# Nanobody variants against a Bacteroidia anti-sigma factor antagonist

The nanobody covered a largely hydrophobic patch of helical surface, bordered by more polar loops, on an anti-sigma factor antagonist from Bacteroidia. All structures and effects on binding described here were computed, and none was measured at the bench.

Target sequence: MNIETKQVNSITIMKLGETNRLYALNANIAKEKMNEFLSQPKSRLIVDFEEISFIDSSGFGALLSALKTSKEHKSFIKLCNINKDVMELIELMQLDSIFDILQDQTACINSFSSVE

Starting nanobody: QVQLVESGGGVVQPGRSLRLSCAASGFTDTIFYMGWYRQAPGKQRELVASIIDINGFLNYADSVKGRFTISRDNSKNTMYLQMNSLKPEDTAVYYCATLASDGGRNSVYWGQGTQVTVSS

The predicted pose of the binder on its target:
Amino acid sequence: MNIETKQVNSITIMKLGETNRLYALNANIAKEKMNEFLSQPKSRLIVDFEEISFIDSSGFGALLSALKTSKEHKSFIKLCNINKDVMELIELMQLDSIFDILQDQTACINSFSSVE
Amino acid sequence: QVQLVESGGGVVQPGRSLRLSCAASGFTDTIFYMGWYRQAPGKQRELVASIIDINGFLNYADSVKGRFTISRDNSKNTMYLQMNSLKPEDTAVYYCATLASDGGRNSVYWGQGTQVTVSS
């Protein structure tokens, strides 16, 4: 797994790459990287899933850990580019009610710009 | 073959209790999510309670919090829904669902449903 990061207007964009899976073998690496940013108060993180087509229980566990960290530190996480198969699982488990999920990076960036 | 079989439904008076069971058989894949869903006439299916195995994350619909408890008996590969203080609004067909993984694909399985009717 390769994790690319870039900064756009004080927003960190993290792209999960060089794999199509967020799963048992790499979920801990992704979790630690997300929590590194989210443990900083008021930090703004976008996680881009464009290359990810499969998420298992370890992958969902990493996302739930990141959400918990964001709430504890009053930081923000948004998810984007989630493919249809993964989105169906998220909707089945109603994780779409607790994660902020948007279409793509641009939608996520714009949603931070219109924050109340 | 993979099967989910719900049982324990019935007709009860308001304020009474029921316990639903979901027995899973024929799985060779790892089950990592188990949930109870319900569908009342003319309504969409909604999540009632669920458990994600690896984190122990529990989720309950707001309408059932404090009254319903999801549990799992791993020795029997069975999930339970204890339903206390039942209300007429709880009347629905109750379904269990699972997500299982073979490490490369997730699969969703549904039971046939069991009717719960709460009426005075």
């Amino acid at each position: 797994m390769n994790i690319e990061t870039k900064q756009v207007n004080s927003i960190t964009i993290m792209k999960l790459g060089e794999t199509n899976r967020l799963y048992a073998l790499n979920a801990n690496i992704a979790k630690e990287k997300m929590n590194e940013f989210l443990s900083q108060p008021k930090s703004r993180l976008i996680v881009d899933f464009e290359e990810i087509s499969f998420i298992d229980s370890s992958g969902f566990g990493a996302l739930l850990s990141a959400l918990k960290t964001s709430k504890e530190h009053k930081s923000f996480i948004k998810l984007c580019n989630i493919n249809k198969d993964v989105m169906e699982l998220i909707e089945l488990m109603q994780l779409d009610s607790i994660f902020d999920i948007l279409q793509d990076q641009t939608a996520c960036i714009n949603s931070f710009s219109s924050v109340e | 073959q993979v099967q989910l079989v719900e049982s324990g439904g019935g007709v009860v008076q308001p304020g009474r209790s029921l316990r639903l069971s979901c027995a899973a058989s024929g799985f060779t894949d790892t089950i990592f999510y188990m949930g109870w869903y319900r569908q009342a006439p003319g309504k969409q299916r909604e999540l009632v309670a669920s458990i994600i195995d690896i984190n122990g994350f529990l989720n309950y619909a707001d309408s059932v919090k404090g009254r319903f408890t999801i549990s799992r008996d791993n020795s029997k590969n069975t999930m339970y829904l204890q339903m206390n203080s039942l209300k007429p609004e709880d009347t629905a067909v109750y379904y269990c669902a699972t997500l299982a993984s073979d490490g490369g694909r997730n699969s969703v399985y549904w039971g046939q449903g069991t009717q719960v009717t709460v009426s005075s």

Numbering runs sequentially along each chain, without an antibody scheme. The target's helices supplied S57, F60, G61, L64, L89, L92, M93, L95 and I98 to the site, and its loops added R21, F54, I55, D56 and Q94. The starting nanobody met this surface with all three CDRs and with framework residues Y37, L47 and W110. Each mutation was made in the best nanobody so far, the incumbent, and judged against it.

1. G103E put a glutamate in CDR3, replacing a glycine whose backbone hydrogen-bonded to target R21. Set against the starting design, the variant was predicted to be an equivalent binder and was not kept. E103 made no steady contact with the target, so no salt bridge to the arginine emerged, and losing the hydrogen bond apparently cost little.

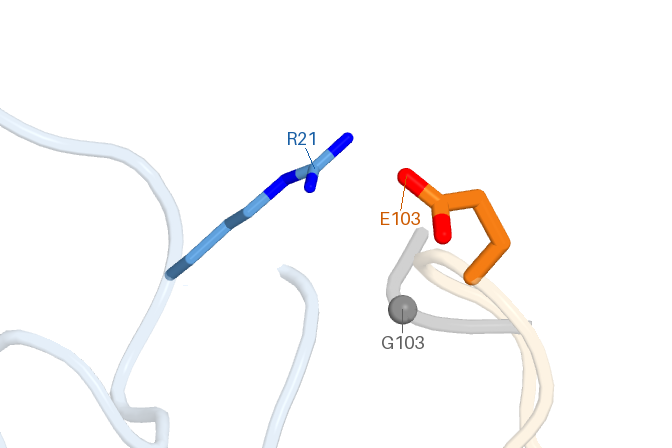
G103E is shown beside target R21, with the old side chain in gray, the new one in orange and the target in blue. These views use one predicted model apiece and draw its polar contacts as dashes; the text goes by what most predictions agree on, which may be fewer bonds.

2. S101K replaced a CDR3 serine that only grazed target F54 and D56. With this mutation, binding was predicted to be poorer, and the serine stayed. The lysine found no stable partner. Elsewhere, binder I54 gained contact with target S58, while binder L99 lost target L92. A long side chain here may have disturbed the seating of CDR3.

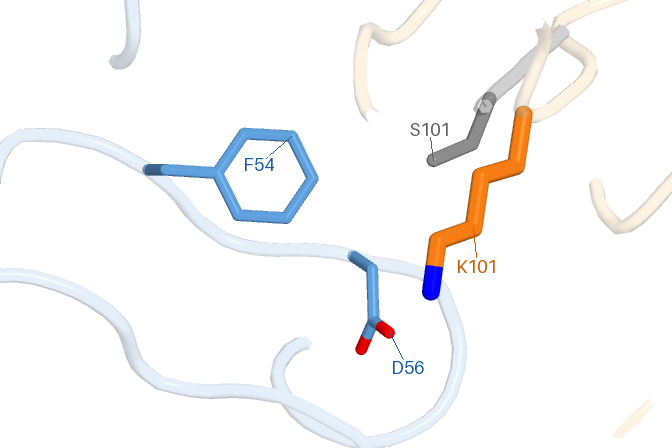
S101K is shown with target F54 and D56.

3. N59V changed a CDR2 asparagine in light contact with target M93 and Q94. The variant was expected to bind about as tightly as the incumbent, which remained in place. The valine had no persistent target contact, suggesting that the asparagine's light touch contributed little in this background.

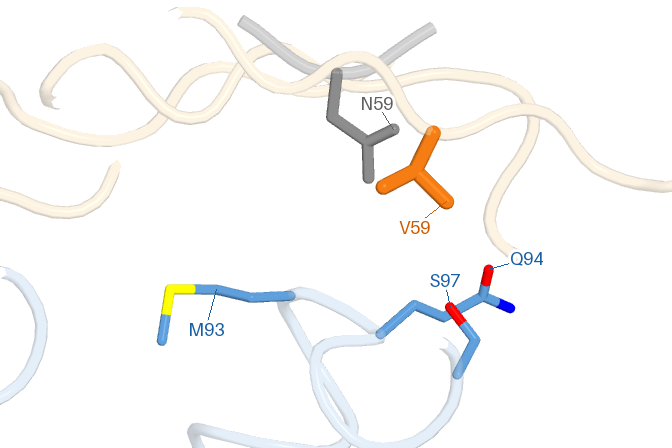
N59V is shown with target M93, Q94 and S97.

4. Y33V exchanged the CDR1 tyrosine lying against target M93 for a small branched residue. In terms of predicted binding, this was a step backward, and it was dropped. The valine still reached M93, but probably covered it less well: methionine tends to sit favorably against an aromatic face, which valine lacks.

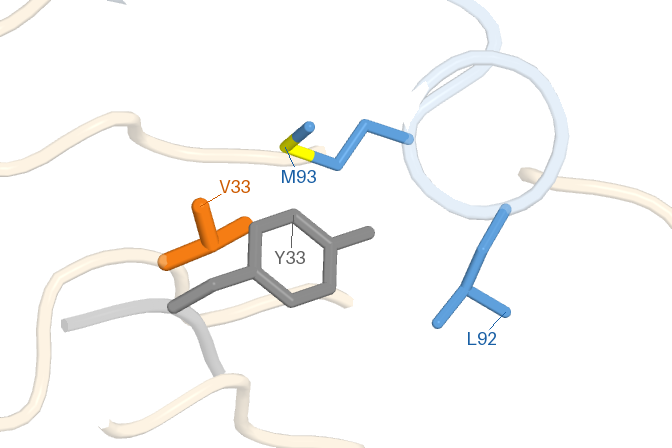
Y33V is shown with target L92 and M93.

5. I54D introduced an acid in CDR2, where isoleucine had rested against target S57. The variant was modelled as a binder on a par with the incumbent and was not adopted. The aspartate hydrogen-bonded to S57, so a polar interaction seems to have substituted evenly for a nonpolar one beside this small hydroxyl-bearing residue.

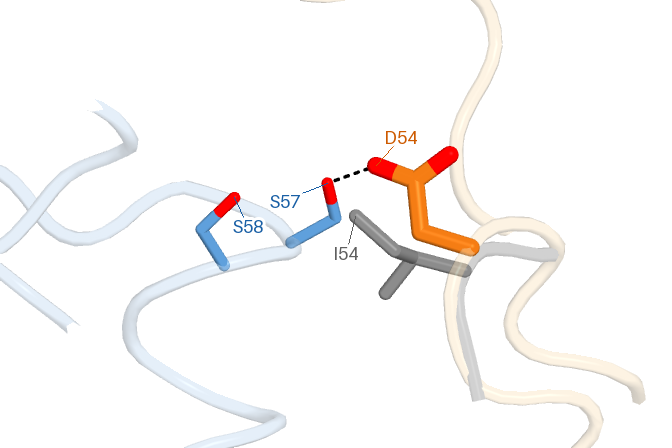
I54D is shown with target S57 and S58.

6. G104Y placed a tyrosine at a CDR3 glycine that just brushed target R21 and F54. Binding was predicted to be better with this mutation, and the variant became the incumbent. Y104 lay against R21. The added contact may have helped, though simply replacing glycine could also have done so by limiting the flexibility of the loop.

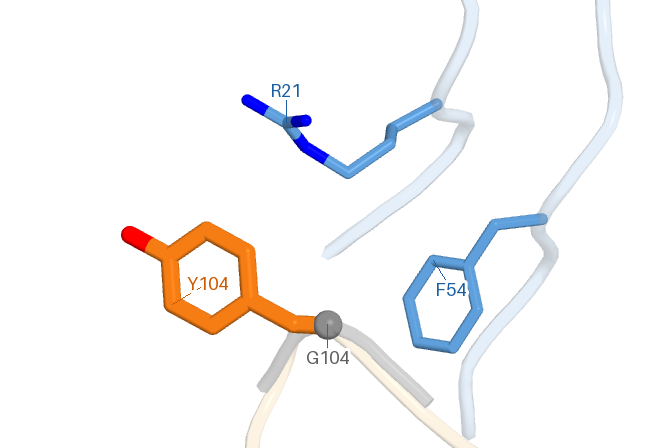
G104Y is shown with target R21 and F54.

7. L99I altered the branching of a CDR3 side chain nestled against target L89, L92 and M93. The variant was expected to bind more tightly than the incumbent, and L99I was carried forward with G104Y. Isoleucine touched the same residues. Around it, contacts seen in the starting design returned: binder I52 moved from target L64 to M93, binder F57 met target L64, and the binder's G103 backbone bonded to target R21. Its shape may have seated the nanobody better on the hydrophobic patch.

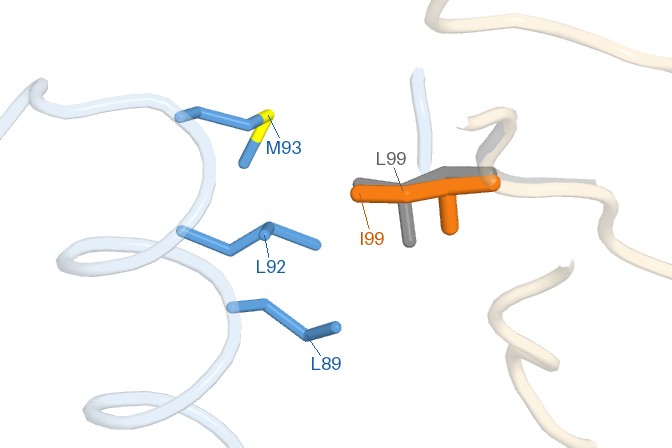
L99I is shown with target L89, L92 and M93.

8. F57I removed a CDR2 ring that contacted target L64 and I98. For predicted binding this was neither a gain nor a loss, and phenylalanine was retained. Isoleucine held only L64, while binder I52 lost target M93 and binder G103 lost its bond to target R21. A smaller hydrophobic residue apparently sufficed here.

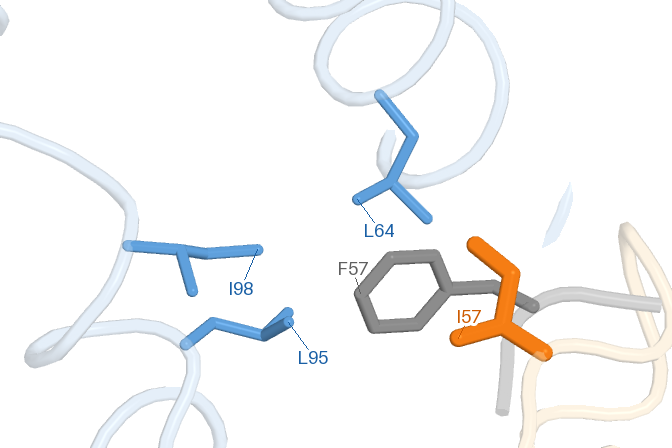
F57I is shown with target L64, L95 and I98.

9. S101W put a tryptophan at the CDR3 serine that skimmed target F54 and D56. Against the incumbent, this variant was predicted to be a far weaker binder and was discarded. The indole did pack against both residues, so the contacts alone do not explain the result. Taken with S101K, it suggested that the loop accommodated bulk poorly at this position.

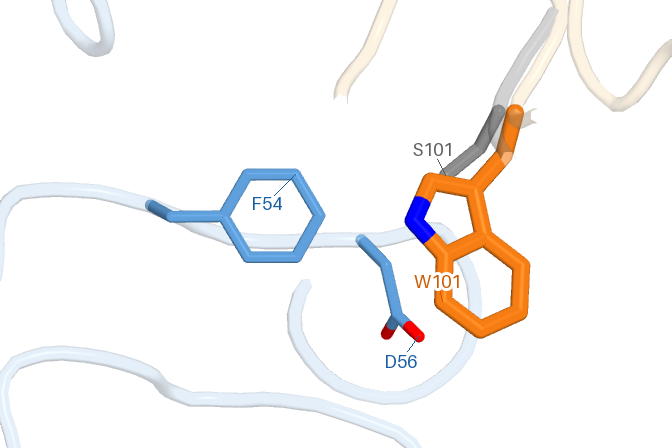
S101W is shown with target F54 and D56.

10. G103E was tried again, now alongside G104Y and L99I, at the glycine whose backbone bonded to target R21. Binding was predicted to be comparable, and the incumbent stood. This time the glutamate preserved the backbone bond, although binder I52 lost target M93. With or without that bond, an acidic side chain here seemed to add nothing.

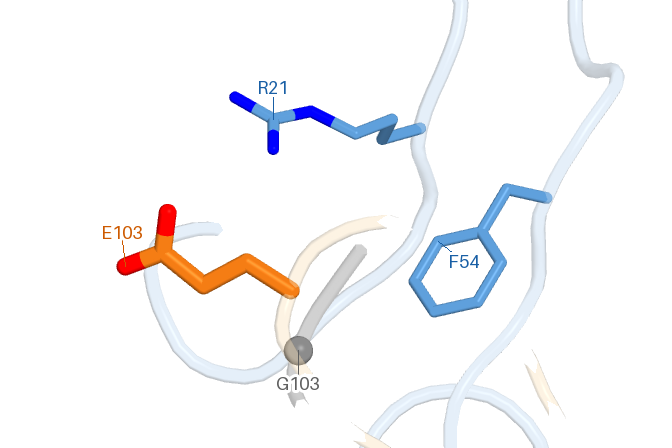
G103E is shown with target R21 and F54.

11. N55Y enlarged a CDR2 residue that had only marginal contact with target G61 and L64. The variant was expected to bind just as tightly as the incumbent and was set aside. The tyrosine settled against G61, while binder G103 lost its bond to target R21. The new contact was perhaps too peripheral to matter.

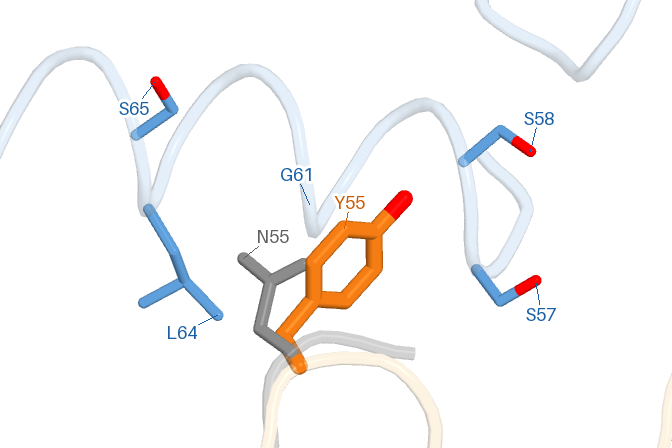
N55Y is shown with target S57, S58, G61, L64 and S65.

12. Y33G removed the whole CDR1 side chain that lay on target M93. In modelled binding this was a large step backward, and the tyrosine was kept. Glycine made no lasting target contact. Binder F32 picked up target D56 and M93, and binder F57 reached target L95, but these adjustments apparently could not make up for the missing ring.

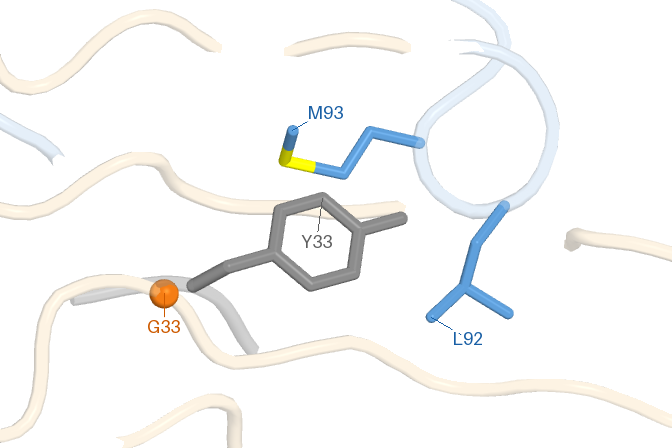
Y33G is shown with target L92 and M93.

13. F32L substituted leucine for the CDR1 phenylalanine that rested on target S57 and F60. Compared with the incumbent, the variant was a weaker binder in the prediction and went no further. Leucine touched target D56 and S57 but no longer F60, so the loss of packing between the aromatic rings was a plausible cause.

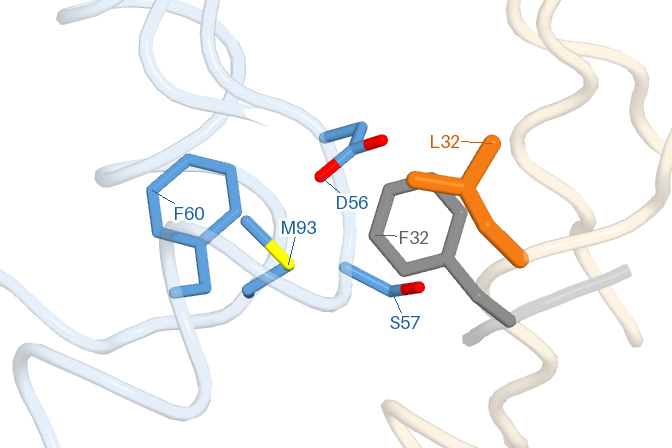
F32L is shown with target D56, S57, F60 and M93.

14. Y33R brought a positive charge to the place where tyrosine met target M93. With this mutation, binding was predicted to be far poorer, and the incumbent was unchanged. Arginine still lay against M93, while binder I52 lost that residue and binder I54 gained target S58. The likely difficulty was burying a charged, flexible side chain against a nonpolar surface.

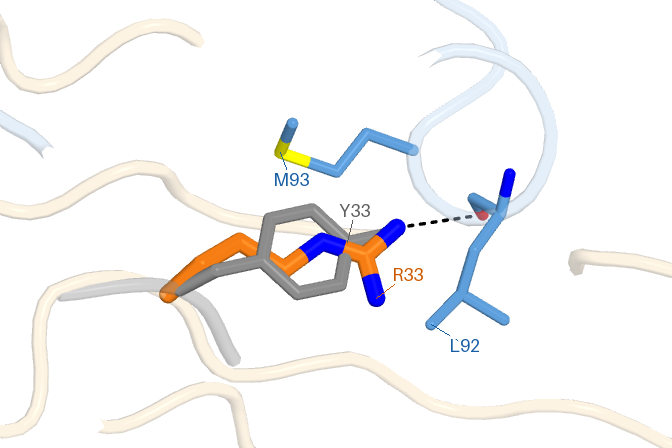
Y33R is shown with target L92 and M93.

15. Y33F took only the hydroxyl from the same tyrosine over target M93. The variant was expected to bind about as tightly as the incumbent, so tyrosine remained. Phenylalanine maintained the M93 contact, and binder I52 shifted from target M93 to L64. Read with the valine, glycine and arginine variants, this pointed to the ring as the important feature and the hydroxyl as dispensable.

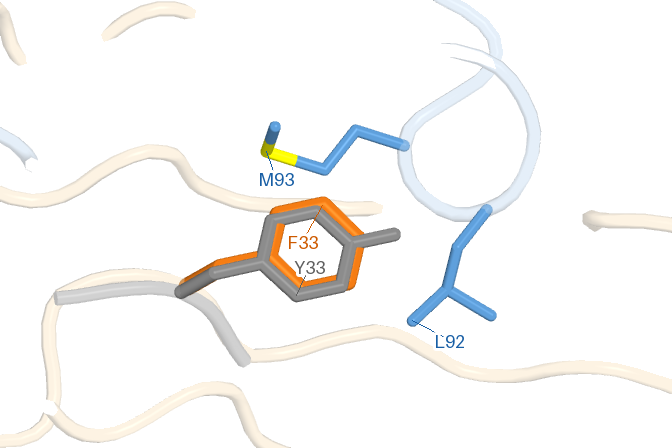
Y33F is shown with target L92 and M93.

16. F32W enlarged the CDR1 ring that contacted target S57 and F60. In terms of predicted binding it was an improvement, and it joined G104Y and L99I in the incumbent. Tryptophan kept both contacts and extended to target D56 and M93. Binder F57 also reached target L95, and binder N59 hydrogen-bonded to the backbone of target M93. The broader ring probably helped by spanning F60 and M93 together.

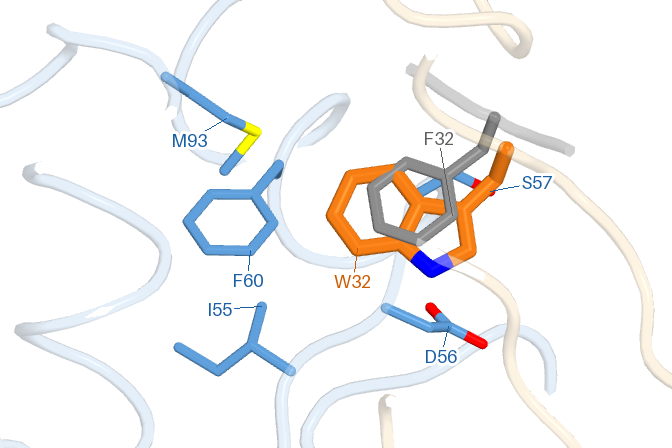
F32W is shown with target I55, D56, S57, F60 and M93.

17. I99R put arginine in place of the CDR3 isoleucine set among target L89, L92 and M93. The variant was predicted to be a far weaker binder than the incumbent and was rejected. The complex could not be modelled reliably, so no new contacts could be assigned. Presumably this hydrophobic cluster offered nothing to compensate a buried charge.

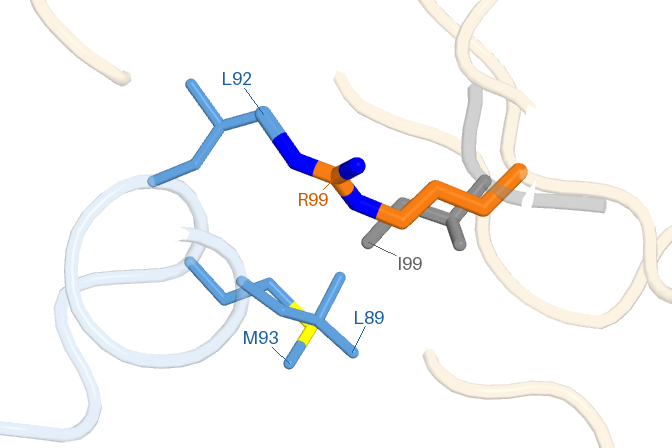
I99R is shown with target L89, L92 and M93.

18. Y104K replaced the CDR3 tyrosine lying against target R21 with lysine. Binding was predicted to be comparable, and the tyrosine stayed. Lysine made only glancing contact with target R21 and F54, and binder F57 lost target L95. This argued that the earlier gain at this position owed more to replacing glycine than to the ring itself.

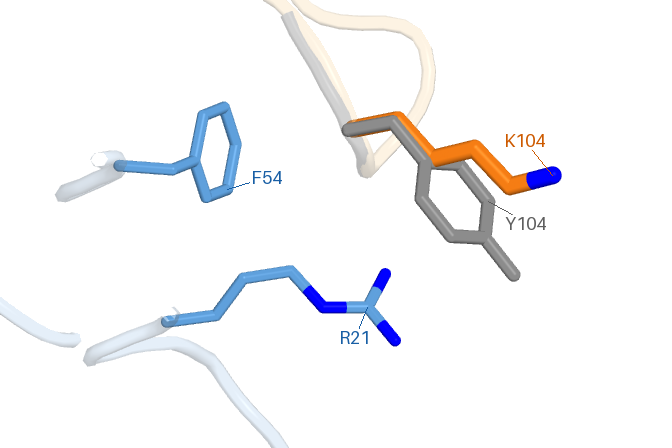
Y104K is shown with target R21 and F54.

19. Y104R exchanged that same tyrosine on target R21 for arginine. The variant was expected to bind about as tightly as the incumbent and was not carried forward. Its positive charge sat close to that of R21 without an evident penalty, perhaps because solvent screened the pair at this edge of the site.

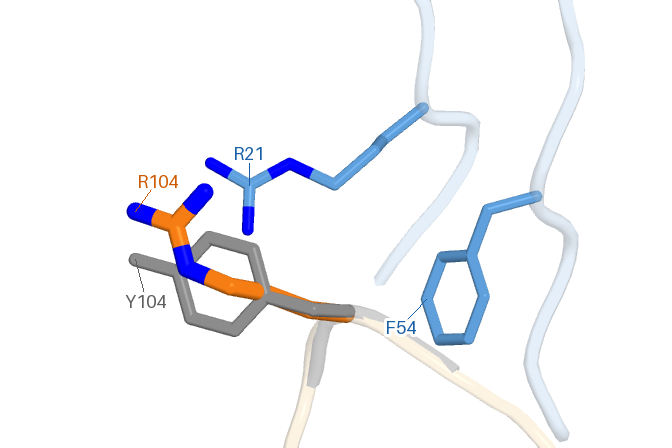
Y104R is shown with target R21 and F54.

The best design overall was variant 16, which carried F32W, L99I and G104Y. It was predicted to bind far better than the starting nanobody, and its interface was modelled with confidence.

Final nanobody: QVQLVESGGGVVQPGRSLRLSCAASGFTDTIWYMGWYRQAPGKQRELVASIIDINGFLNYADSVKGRFTISRDNSKNTMYLQMNSLKPEDTAVYYCATIASDGYRNSVYWGQGTQVTVSS

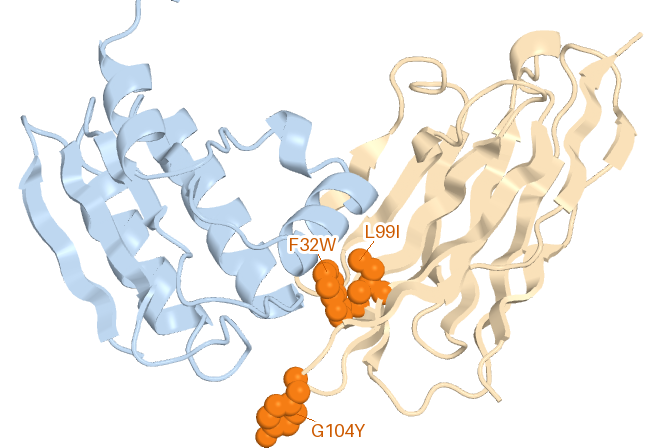
The whole final complex is shown with the target in pale blue, the binder in pale orange and the side chains that differ from the start as orange spheres.

Taken together, the predictions favored a binder that covered target L89, L92, M93 and F60 with well-fitted hydrophobic side chains. At binder position 99 that meant isoleucine over leucine. Position 33 called for an aromatic ring against target M93, either tyrosine or phenylalanine. Position 32 did best with a large aromatic residue, with tryptophan ahead of phenylalanine and leucine behind both. Binder Y37, V108 and W110 also gathered around target L92, and binder N106 met target F54, I55 and L89, but these positions were never varied, so their preferences remained untested.

The edges of the site were more permissive. At binder position 104 the predictions favored tyrosine over glycine, with lysine and arginine serving about as well as tyrosine. The mutations tried at binder positions 54, 55, 57, 59 and 103 made little difference, even when individual contacts came or went. What the predictions disfavored was arginine at 33 or 99, loss of the ring at 32 or 33, and a large residue in place of the small serine at 101, even one that touched more of the target.